A glycine on one of the target's strands lies among leucines and isoleucines, leaving room where another residue would put a side chain. The target is an IclR-ED domain-containing protein from Candidatus Aerophobetes bacterium Ae_b3b, possibly just one domain of it, and the binder is an antibody Fv. Every structure and every effect on binding described here comes from computation, not measurement.

Target: MQKLMEKSKETVELAILDDKEIVYIDKHESYESIRLVAHIGSRYSTLHPTAVGKVFLAYMSEEDFEYIIRERGLKQFTQNTITDAEKLKEELKEIRANGYAFDDQEVRLGVRRIAAPIFDHSKKIAGVIGIAGPTFRMRRGRKEELGRIVKQAAGEISNELGWDRSKNKT

Starting binder: VH: EVQLQQSGPELVKPGASVKISCKTSGYPLVGYAYYWVKQSLGKSLEWIGGNNQLSGEITYKQFFKGKATLTVDKSSSTAYMELRSLTSEDSAVYYCARPNGFYIHGLEFWGQGTSVTVSS VL: DIVMTQSQKFMSTSVGDRVSVTCKSSQNVRYKLAWYQQKPGQSPKALIYSASNRFSGVPDHFTGSGSGTDFTLTISNVQSADLAEYFCQQGYSEPWTFGGGTKLEIK

Modelled complex:
């Protein structure tokens, strides 16, 4: 996590999904005076607008996904929030293909997030690592650069859990 | 690899206290908690309490309140459990255990156990 | 406190058999159930987390199933090395509680 904070200069967050809620289990705050702050142990039931939440949605069972959509809806937080289930499903397909998720001000204007899945030895999602920061540092043109950096950090953690990334290439 | 190394066996008299240590080594994705478990001879496992940093609390099973005291030295990655006013009922093997950081509802890592024998 | 019940204290089996160890909770613990193996003189060894997921390095002939209140550990093609005591544990609510254990024996 420290390397990711140093490379990105943004706050790094590690999360799990517990009872279909996001739980932040570790963080490394940016040294920048303007930064995003997360609280370890905080729980969030809203998944669809955040990069972390979208990664969890992309890798959960269809049954759990439909339960969340039915019970929680797709509330709008900004004009950028995805509020259409079919558009969300399309984005989740791209997340699975690219290996990272991007949140372009979908929860709060002025904030961007990028996150990637961590897999365990059984190839199941164990958690999500991501970065969060202000739009003036996390510019749209950096999406692919930052996505690769976050995806690589996620892959390193996955390897420590016994996941073999080479077996996912066919 | 994670290892939880506990302090050695204790043979003590009734009324004494013991302090059991549990040191974590290795660079794994361990959880933010230390849990302590009692196992009397031929009996099941009994949860004593834990220092759970996700909740921010030190918790004890009711019977062990006043019997056990849990502390953690973060700088040395060492947890301690002190058992006081020992009786023959406290004779058992005591384990420390820690979850993986990602699988917080189960105990992946276990110490080797510390045997405590209270002789009358 | 949530009571975890393993109704079978002893189970007899033969090498090569398929055996199922059951565990019942007094309250809904969702999928927050773990299974442990303990051999004489050893620490518990973690087998299963979240009801059905094996910990790293656990052989695939151990299978966990169930949710809510009824849980099963299935051991297929039992080997001599599988003869041990097995405990379930709920991680839903503190204090975490363990089942009374099931000892697996050869007939």
């Amino acid at each position: 996590m420290q390397k990711l904070m140093e490379k990105s200069k943004e706050t790094v967050e590690l999360a799990i999904l517990d009872d279909k809620e996001i739980v932040y289990i570790d963080k490394h705050e940016s040294y920048e005076s303007i930064r995003l702050v997360a609280h370890i142990g905080s729980r969030y039931s809203t998944l669809h607008p955040t990069a972390v939440g979208k990664v969890f949605l992309a890798y959960m069972s269809e049954e759990d996904f439909e339960y969340i959509i039915r019970e929680r809806g797709l509330k709008q937080f900004t004009q950028n929030t995805i509020t259409d289930a079919e558009k969300l499903k399309e984005e989740l397909k791209e997340i699975r293909a690219n290996g990272y998720a991007f949140d372009d001000q979908e929860v709060r204007l002025g904030v961007r997030r990028i996150a990637a899945p961590i897999f365990d030895h059984s190839k199941k999602i164990a958690g999500v690592i991501g970065i969060a920061g202000p739009t003036f540092r996390m510019r749209r043109g950096r999406k692919e650069e930052l996505g690769r950096i976050v995806k690589q950090a996620a892959g390193e953690i996955s390897n420590e859990l016994g996941w073999d990334r080479s077996k996912n290439k066919t | 690899e994670v290892q939880l190394q506990q302090s050695g066996p204790e043979l003590v008299k009734p009324g004494a206290s013991v302090k059991i240590s549990c040191k974590t080594s290795g660079y794994p994705l361990v959880g933010y908690a230390y849990y302590w478990v009692k196992q009397s001879l031929g009996k099941s496992l009994e949860w004593i309490g834990g220092n759970n940093q996700l909740s921010g609390e030190i918790t004890y099973k009711q019977f062990f309140k006043g019997k056990a005291t849990l502390t953690v030295d973060k700088s040395s990655s060492t947890a301690y459990m002190e058992l006081r006013s020992l009786t023959s009922e406290d004779s058992a093997v005591y384990y420390c255990a820690r979850p993986n950081g990602f699988y917080i509802h189960g105990l992946e890592f276990w110490g080797q156990g510390t045997s405590v024998t209270v002789s009358s | 406190d949530i009571v975890m019940t393993q109704s079978q204290k002893f189970m007899s089996t033969s090498v090569g058999d398929r055996v199922s160890v059951t565990c019942k909770s007094s309250q809904n613990v969702r999928y927050k159930l773990a299974w442990y193996q303990q051999k004489p003189g050893q620490s518990p060894k973690a087998l299963i987390y979240s009801a059905s997921n094996r910990f790293s390095g656990v052989p695939d002939h151990f299978t966990g199933s169930g949710s809510g209140t009824d849980f099963t550990l299935t051991i297929s093609n039992v080997q001599s090395a599988d003869l041990a005591e097995y405990f379930c544990q709920q991680g839903y609510s503190e204090p975490w509680t363990f089942g009374g254990g099931t000892k697996l024996e050869i007939k």

Numbering is sequential along each chain. Antibody residues are marked heavy or light.

At the start, heavy Phe102 in CDR-H3 lies against that glycine, target Gly127, and its nonpolar neighbours. The light chain faces polar residues, including target Asp18, Asp19, Asp120 and His121. Each design is compared with the parent, the best design up to that point.

## Design 1: heavy 29 and 32

Heavy Leu29→Ile/Tyr32→Leu leaves the binder weaker in prediction. In the parent's CDR-H1, Leu29 rests on target Leu161, while Tyr32 lies against target Ile25 and Asp26, hydrogen-bonding to the Ile25 backbone and to Asp26. A leucine side chain cannot form those bonds, but the variant has no reliable pose and neither substitution is isolated. The parent stays.

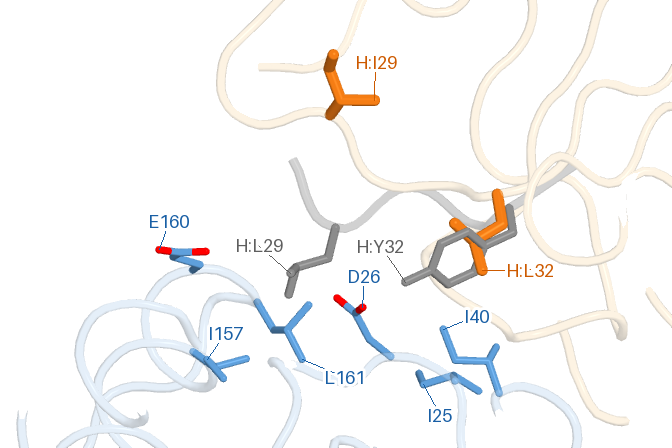
Heavy Leu29→Ile/Tyr32→Leu overlaid on the parent's pose near target Ile25, Asp26 and Leu161, with old side chains gray, new ones orange and target residues blue. The close-ups each come from a single predicted structure, whose polar contacts are dashed; the text goes by what most predictions agree on, which may be fewer bonds.

## Design 2: heavy 54 and 57

The heavy Leu54→Ile/Glu57→Lys variant is dropped, as it is predicted to bind worse. In CDR-H2, Leu54 sits against target Ile25 and Ile40, and Glu57 makes no lasting contact. Either the altered branching or the charge reversal could be responsible, and the variant's placement is uncertain.

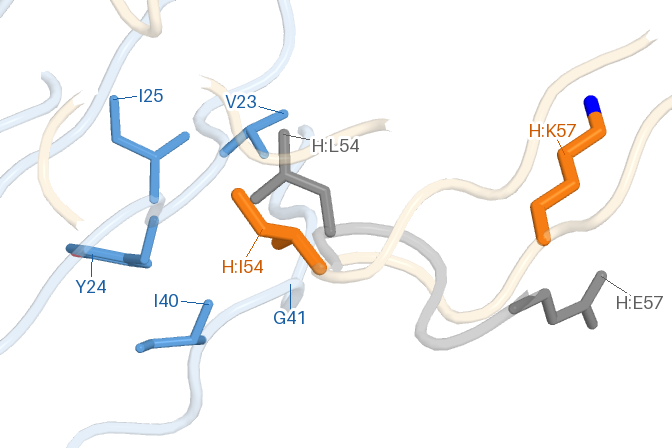
Heavy Leu54→Ile/Glu57→Lys with target Val23, Ile25 and Ile40.

## Design 3: heavy 32 and light 31

With heavy Tyr32→Ser and light Tyr31→Phe, modelled binding drops, so the parent stays. Serine has much less reach than tyrosine. Phenylalanine lacks the hydroxyl that probably makes light Tyr31's hydrogen bond to the backbone of target Asp19. No dependable pose shows which loss matters.

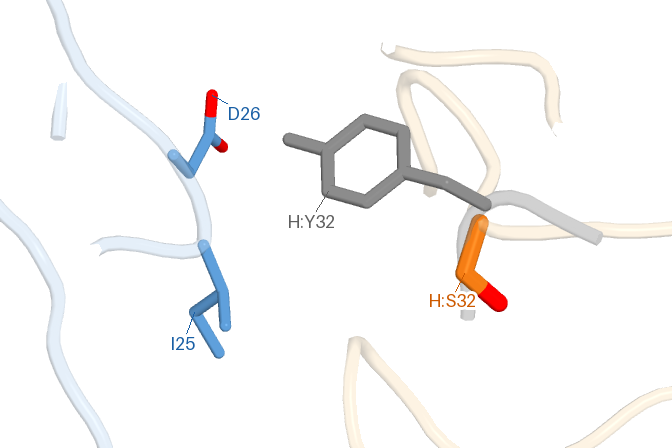
Heavy Tyr32→Ser overlaid on the parent's pose beside target Ile25 and Asp26.

## Design 4: light 32

Light Lys32→His gives a weaker predicted binder and is set aside. This CDR-L1 lysine forms salt bridges with target Asp18 and Asp19. Histidine is shorter and mostly neutral, so it probably cannot maintain them, though its position is unresolved.

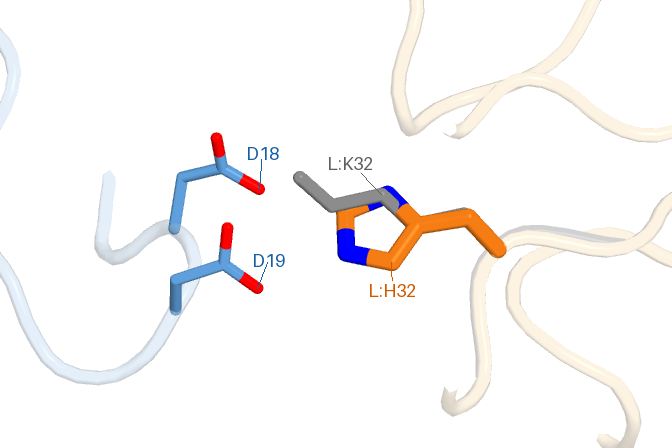
Light Lys32→His overlaid on the parent's pose beside target Asp18 and Asp19.

## Design 5: heavy 32

The heavy Tyr32→Ile variant is expected to bind worse and is discarded. There is no trustworthy pose, but this time the substitution stands alone. The likely reading is that a purely nonpolar side chain poorly replaces the hydrogen bonds to target Ile25 and Asp26.

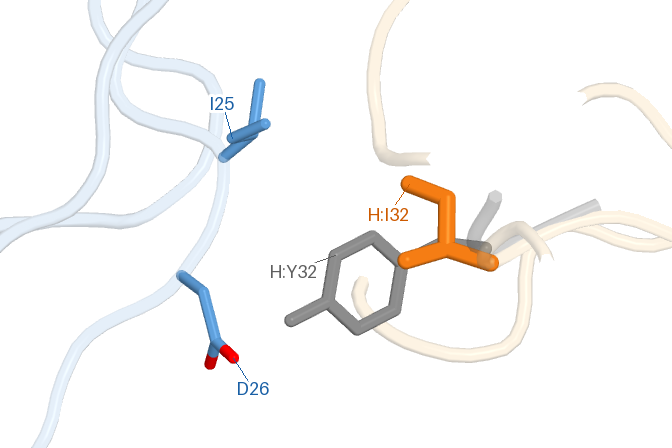
Heavy Tyr32→Ile overlaid on the parent's pose beside target Ile25 and Asp26.

## Design 6: heavy 32 and 102

Heavy Tyr32→His/Phe102→Val lowers computed binding and is not kept. Phe102 fills a pocket lined by target Leu14, Ile16, Ile25, Ile118, Ala126, Gly127, Ile157 and Leu161. Valine would plausibly leave much of it empty, but position 32 also changes and the variant cannot be placed with confidence.

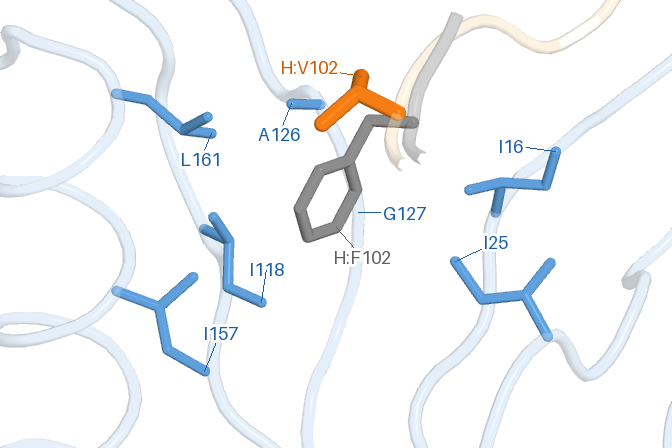
Heavy Phe102→Val overlaid on the parent's pose among target Ile16, Ile118, Gly127 and Leu161.

## Design 7: heavy 54

Heavy Leu54→Pro leaves a binder predicted to be weaker, and the parent stays. Proline has less reach toward target Ile25 and Ile40, and it constrains the loop backbone. Without a settled pose, either explanation is possible.

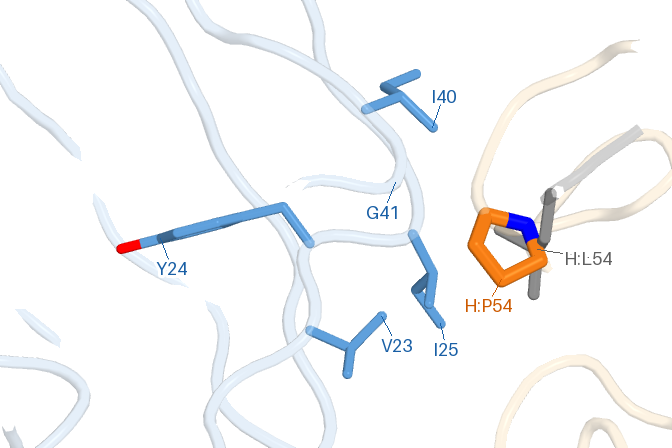
Heavy Leu54→Pro with target Val23, Ile25 and Ile40.

## Design 8: light 32

The light Lys32→Arg variant binds worse in the model and is dropped. Its pose is uncertain, but arginine keeps the positive charge, so charge alone seems insufficient. Together with the histidine result, this suggests that lysine's compact charged tip suits target Asp18 and Asp19.

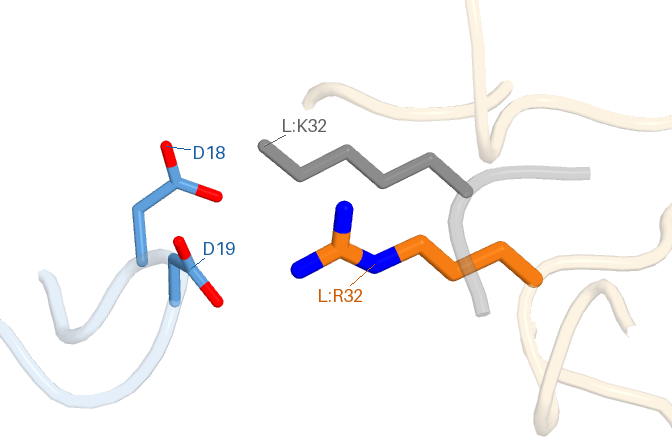
Light Lys32→Arg with target Asp18 and Asp19.

## Design 9: heavy 101

With heavy Gly101→Ile, predicted binding rises sharply, and this design becomes the parent. The CDR-H3 glycine only grazes target Ile16 and Ile25, whereas isoleucine packs against target Leu14. It probably covers spare nonpolar surface beside Phe102 and may also steady the loop.

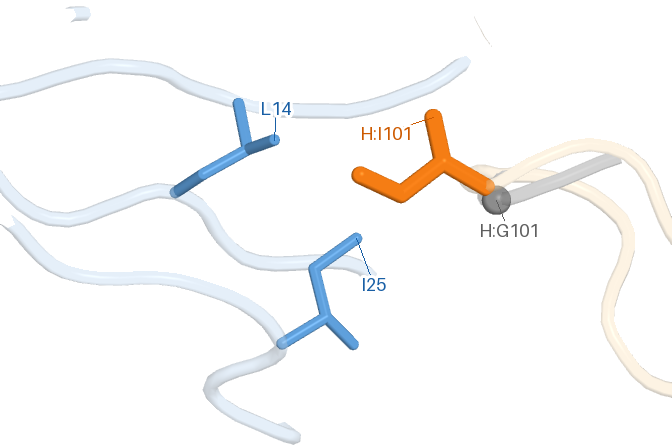
Heavy Gly101→Ile with target Leu14 and Ile25.

## Design 10: heavy 102

Heavy Phe102→Tyr makes the binder much weaker by prediction and is rejected. The only addition is a hydroxyl, yet no convincing pose remains. The pocket around target Gly127 presumably has neither room nor a hydrogen-bond partner for it.

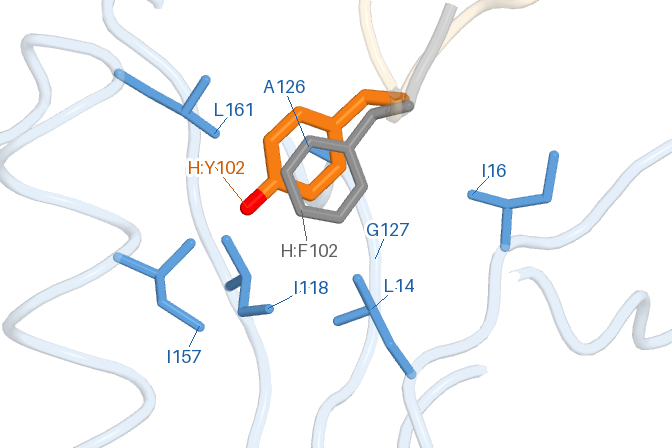
Heavy Phe102→Tyr overlaid on the parent's pose among target Leu14, Ile118, Gly127 and Ile157.

## Design 11: light 94

The light Glu94→Tyr variant brings no real predicted gain or loss, so the parent stays. Neither side chain at this CDR-L3 position keeps contact with the target, which probably explains the tolerance.

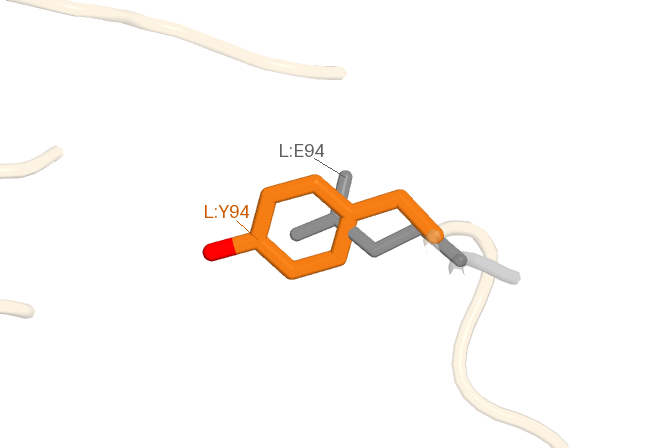
Light Glu94→Tyr, with no target residue near enough to draw.

## Design 12: heavy 32 and 55

With heavy Tyr32→Lys/Ser55→Asn, modelled binding climbs greatly, and both substitutions enter the parent. Before the change, Tyr32 hydrogen-bonds to and leans on target Asp26, having already lost its hold on target Ile25. Lysine forms a salt bridge with Asp26. Position 55 has no steady contact either way, but neighbouring heavy Leu54 gains packing against target Val23. The charge pair or an adjusted CDR-H2 could each contribute.

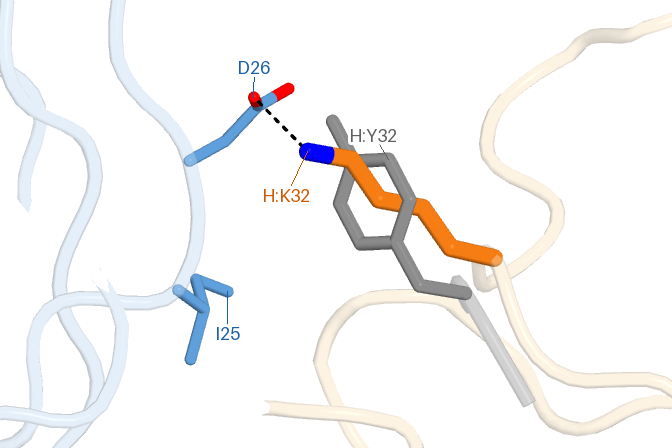
Heavy Tyr32→Lys with target Ile25 and Asp26.

## Design 13: heavy 102 and 103

Heavy Phe102→His/Tyr103→Gln leaves a far weaker predicted binder and is discarded. Histidine would bring polar atoms into the nonpolar pocket, and glutamine may not reproduce Tyr103's hydrogen bond to target Asp120. The pose is unreliable, and the effects cannot be separated.

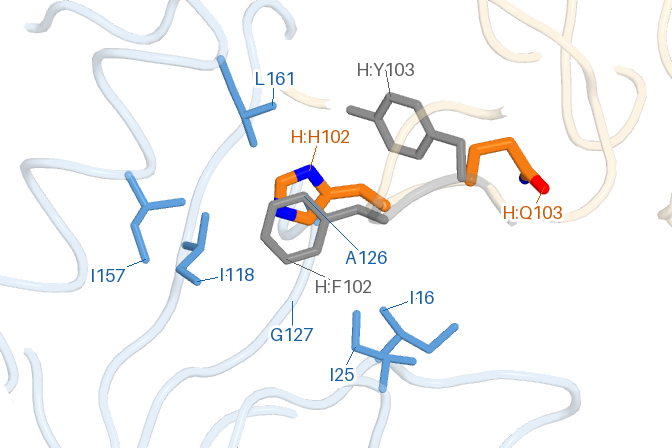
Heavy Phe102→His/Tyr103→Gln overlaid on the parent's pose near target Ile118, Ala126 and Gly127.

## Design 14: heavy 29

The heavy Leu29→Ile variant is computed to bind about equally well and is not adopted. Leucine touches target Ile157, Glu160 and Leu161, and isoleucine keeps the contacts with Glu160 and Leu161. This tolerance hints that position 32 caused the loss in Design 1, although the parent has since changed.

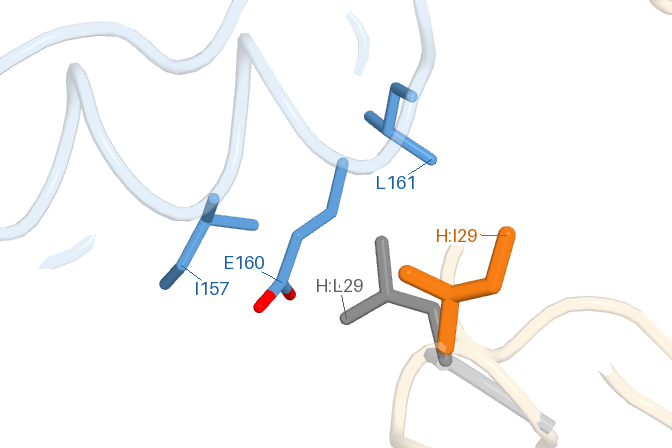
Heavy Leu29→Ile with target Ile157, Glu160 and Leu161.

## Design 15: heavy 32 and light 49

With heavy Lys32→Thr and light Tyr49→Arg, predicted binding holds steady, and the parent stays. Threonine gives up the salt bridge to target Asp26, and heavy Leu54 loses contact with target Gly41. In the light framework, arginine replaces tyrosine's hydrogen bond to target Asp120 with a salt bridge. Gain and loss may cancel, or neither bridge may matter much.

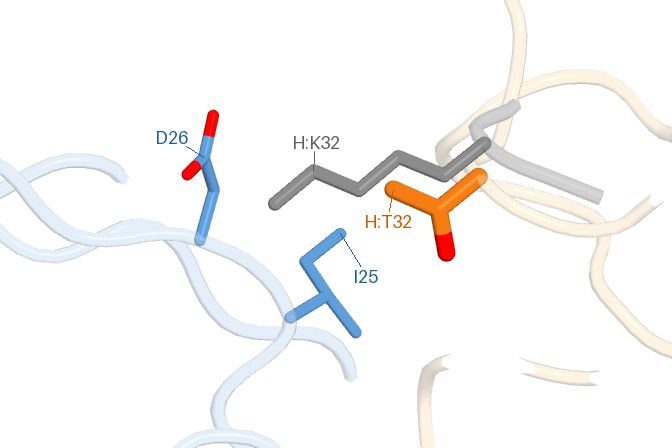
Heavy Lys32→Thr with target Ile25 and Asp26.

## Design 16: light 55

Light Phe55→Tyr leaves the binder stronger in prediction and is kept. Both rings at this CDR-L2 position merely brush target His121, so the contacts do not explain the gain.

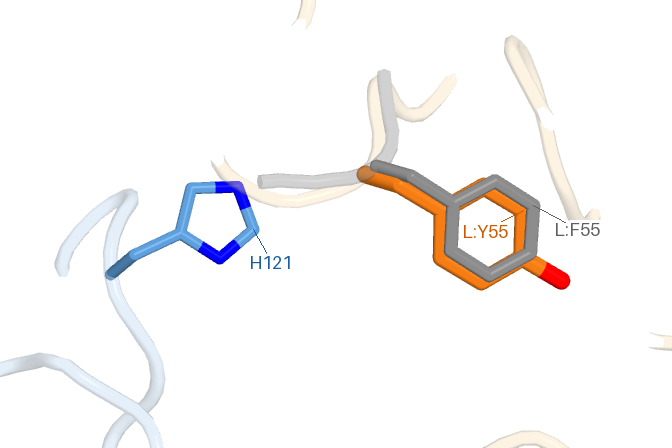
Light Phe55→Tyr with target His121.

## What the target asks of a binder

The best design is Design 16, carrying heavy Tyr32→Lys/Ser55→Asn/Gly101→Ile and light Phe55→Tyr. Its interface is modelled with confidence, and it is predicted to bind far better than the starting antibody.

Final binder: VH: EVQLQQSGPELVKPGASVKISCKTSGYPLVGKAYYWVKQSLGKSLEWIGGNNQLNGEITYKQFFKGKATLTVDKSSSTAYMELRSLTSEDSAVYYCARPNIFYIHGLEFWGQGTSVTVSS VL: DIVMTQSQKFMSTSVGDRVSVTCKSSQNVRYKLAWYQQKPGQSPKALIYSASNRYSGVPDHFTGSGSGTDFTLTISNVQSADLAEYFCQQGYSEPWTFGGGTKLEIK

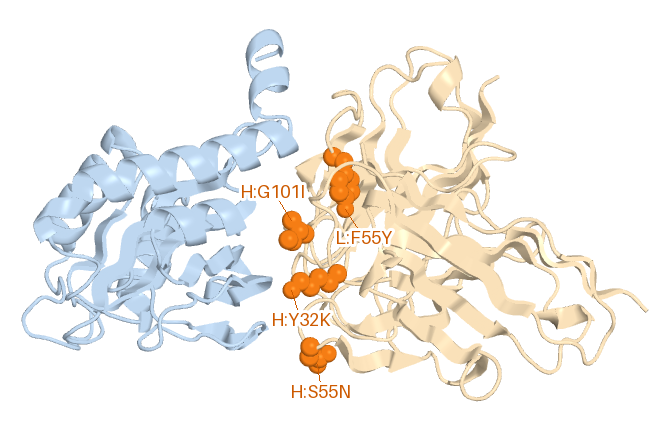
The final complex, with the target pale blue, the binder pale orange and side chains that differ from the start as orange spheres.

The predictions favor a nonpolar centre: phenylalanine at heavy 102 in the pocket around target Gly127, with isoleucine beside it at heavy 101. Leucine at heavy 54 covers target Val23 and Ile25, while leucine or isoleucine serves at heavy 29 against target Leu161.

Around that centre, they favor partners for the target's aspartates. These are lysine at light 32 for Asp18 and Asp19, and lysine at heavy 32 for Asp26, the latter supported only together with heavy Asn55. Heavy His105 with target Asp18 and light Arg30 with target Asp19 persist but are untested, and heavy Tyr103 and light Tyr49 keep their hydrogen bonds to target Asp120. Tyrosine is preferred at light 55, for reasons that remain unclear.

The predictions argue against a polar or smaller side chain at heavy 102, most clearly tyrosine, and against proline at heavy 54, isoleucine at heavy 32, and histidine or arginine at light 32.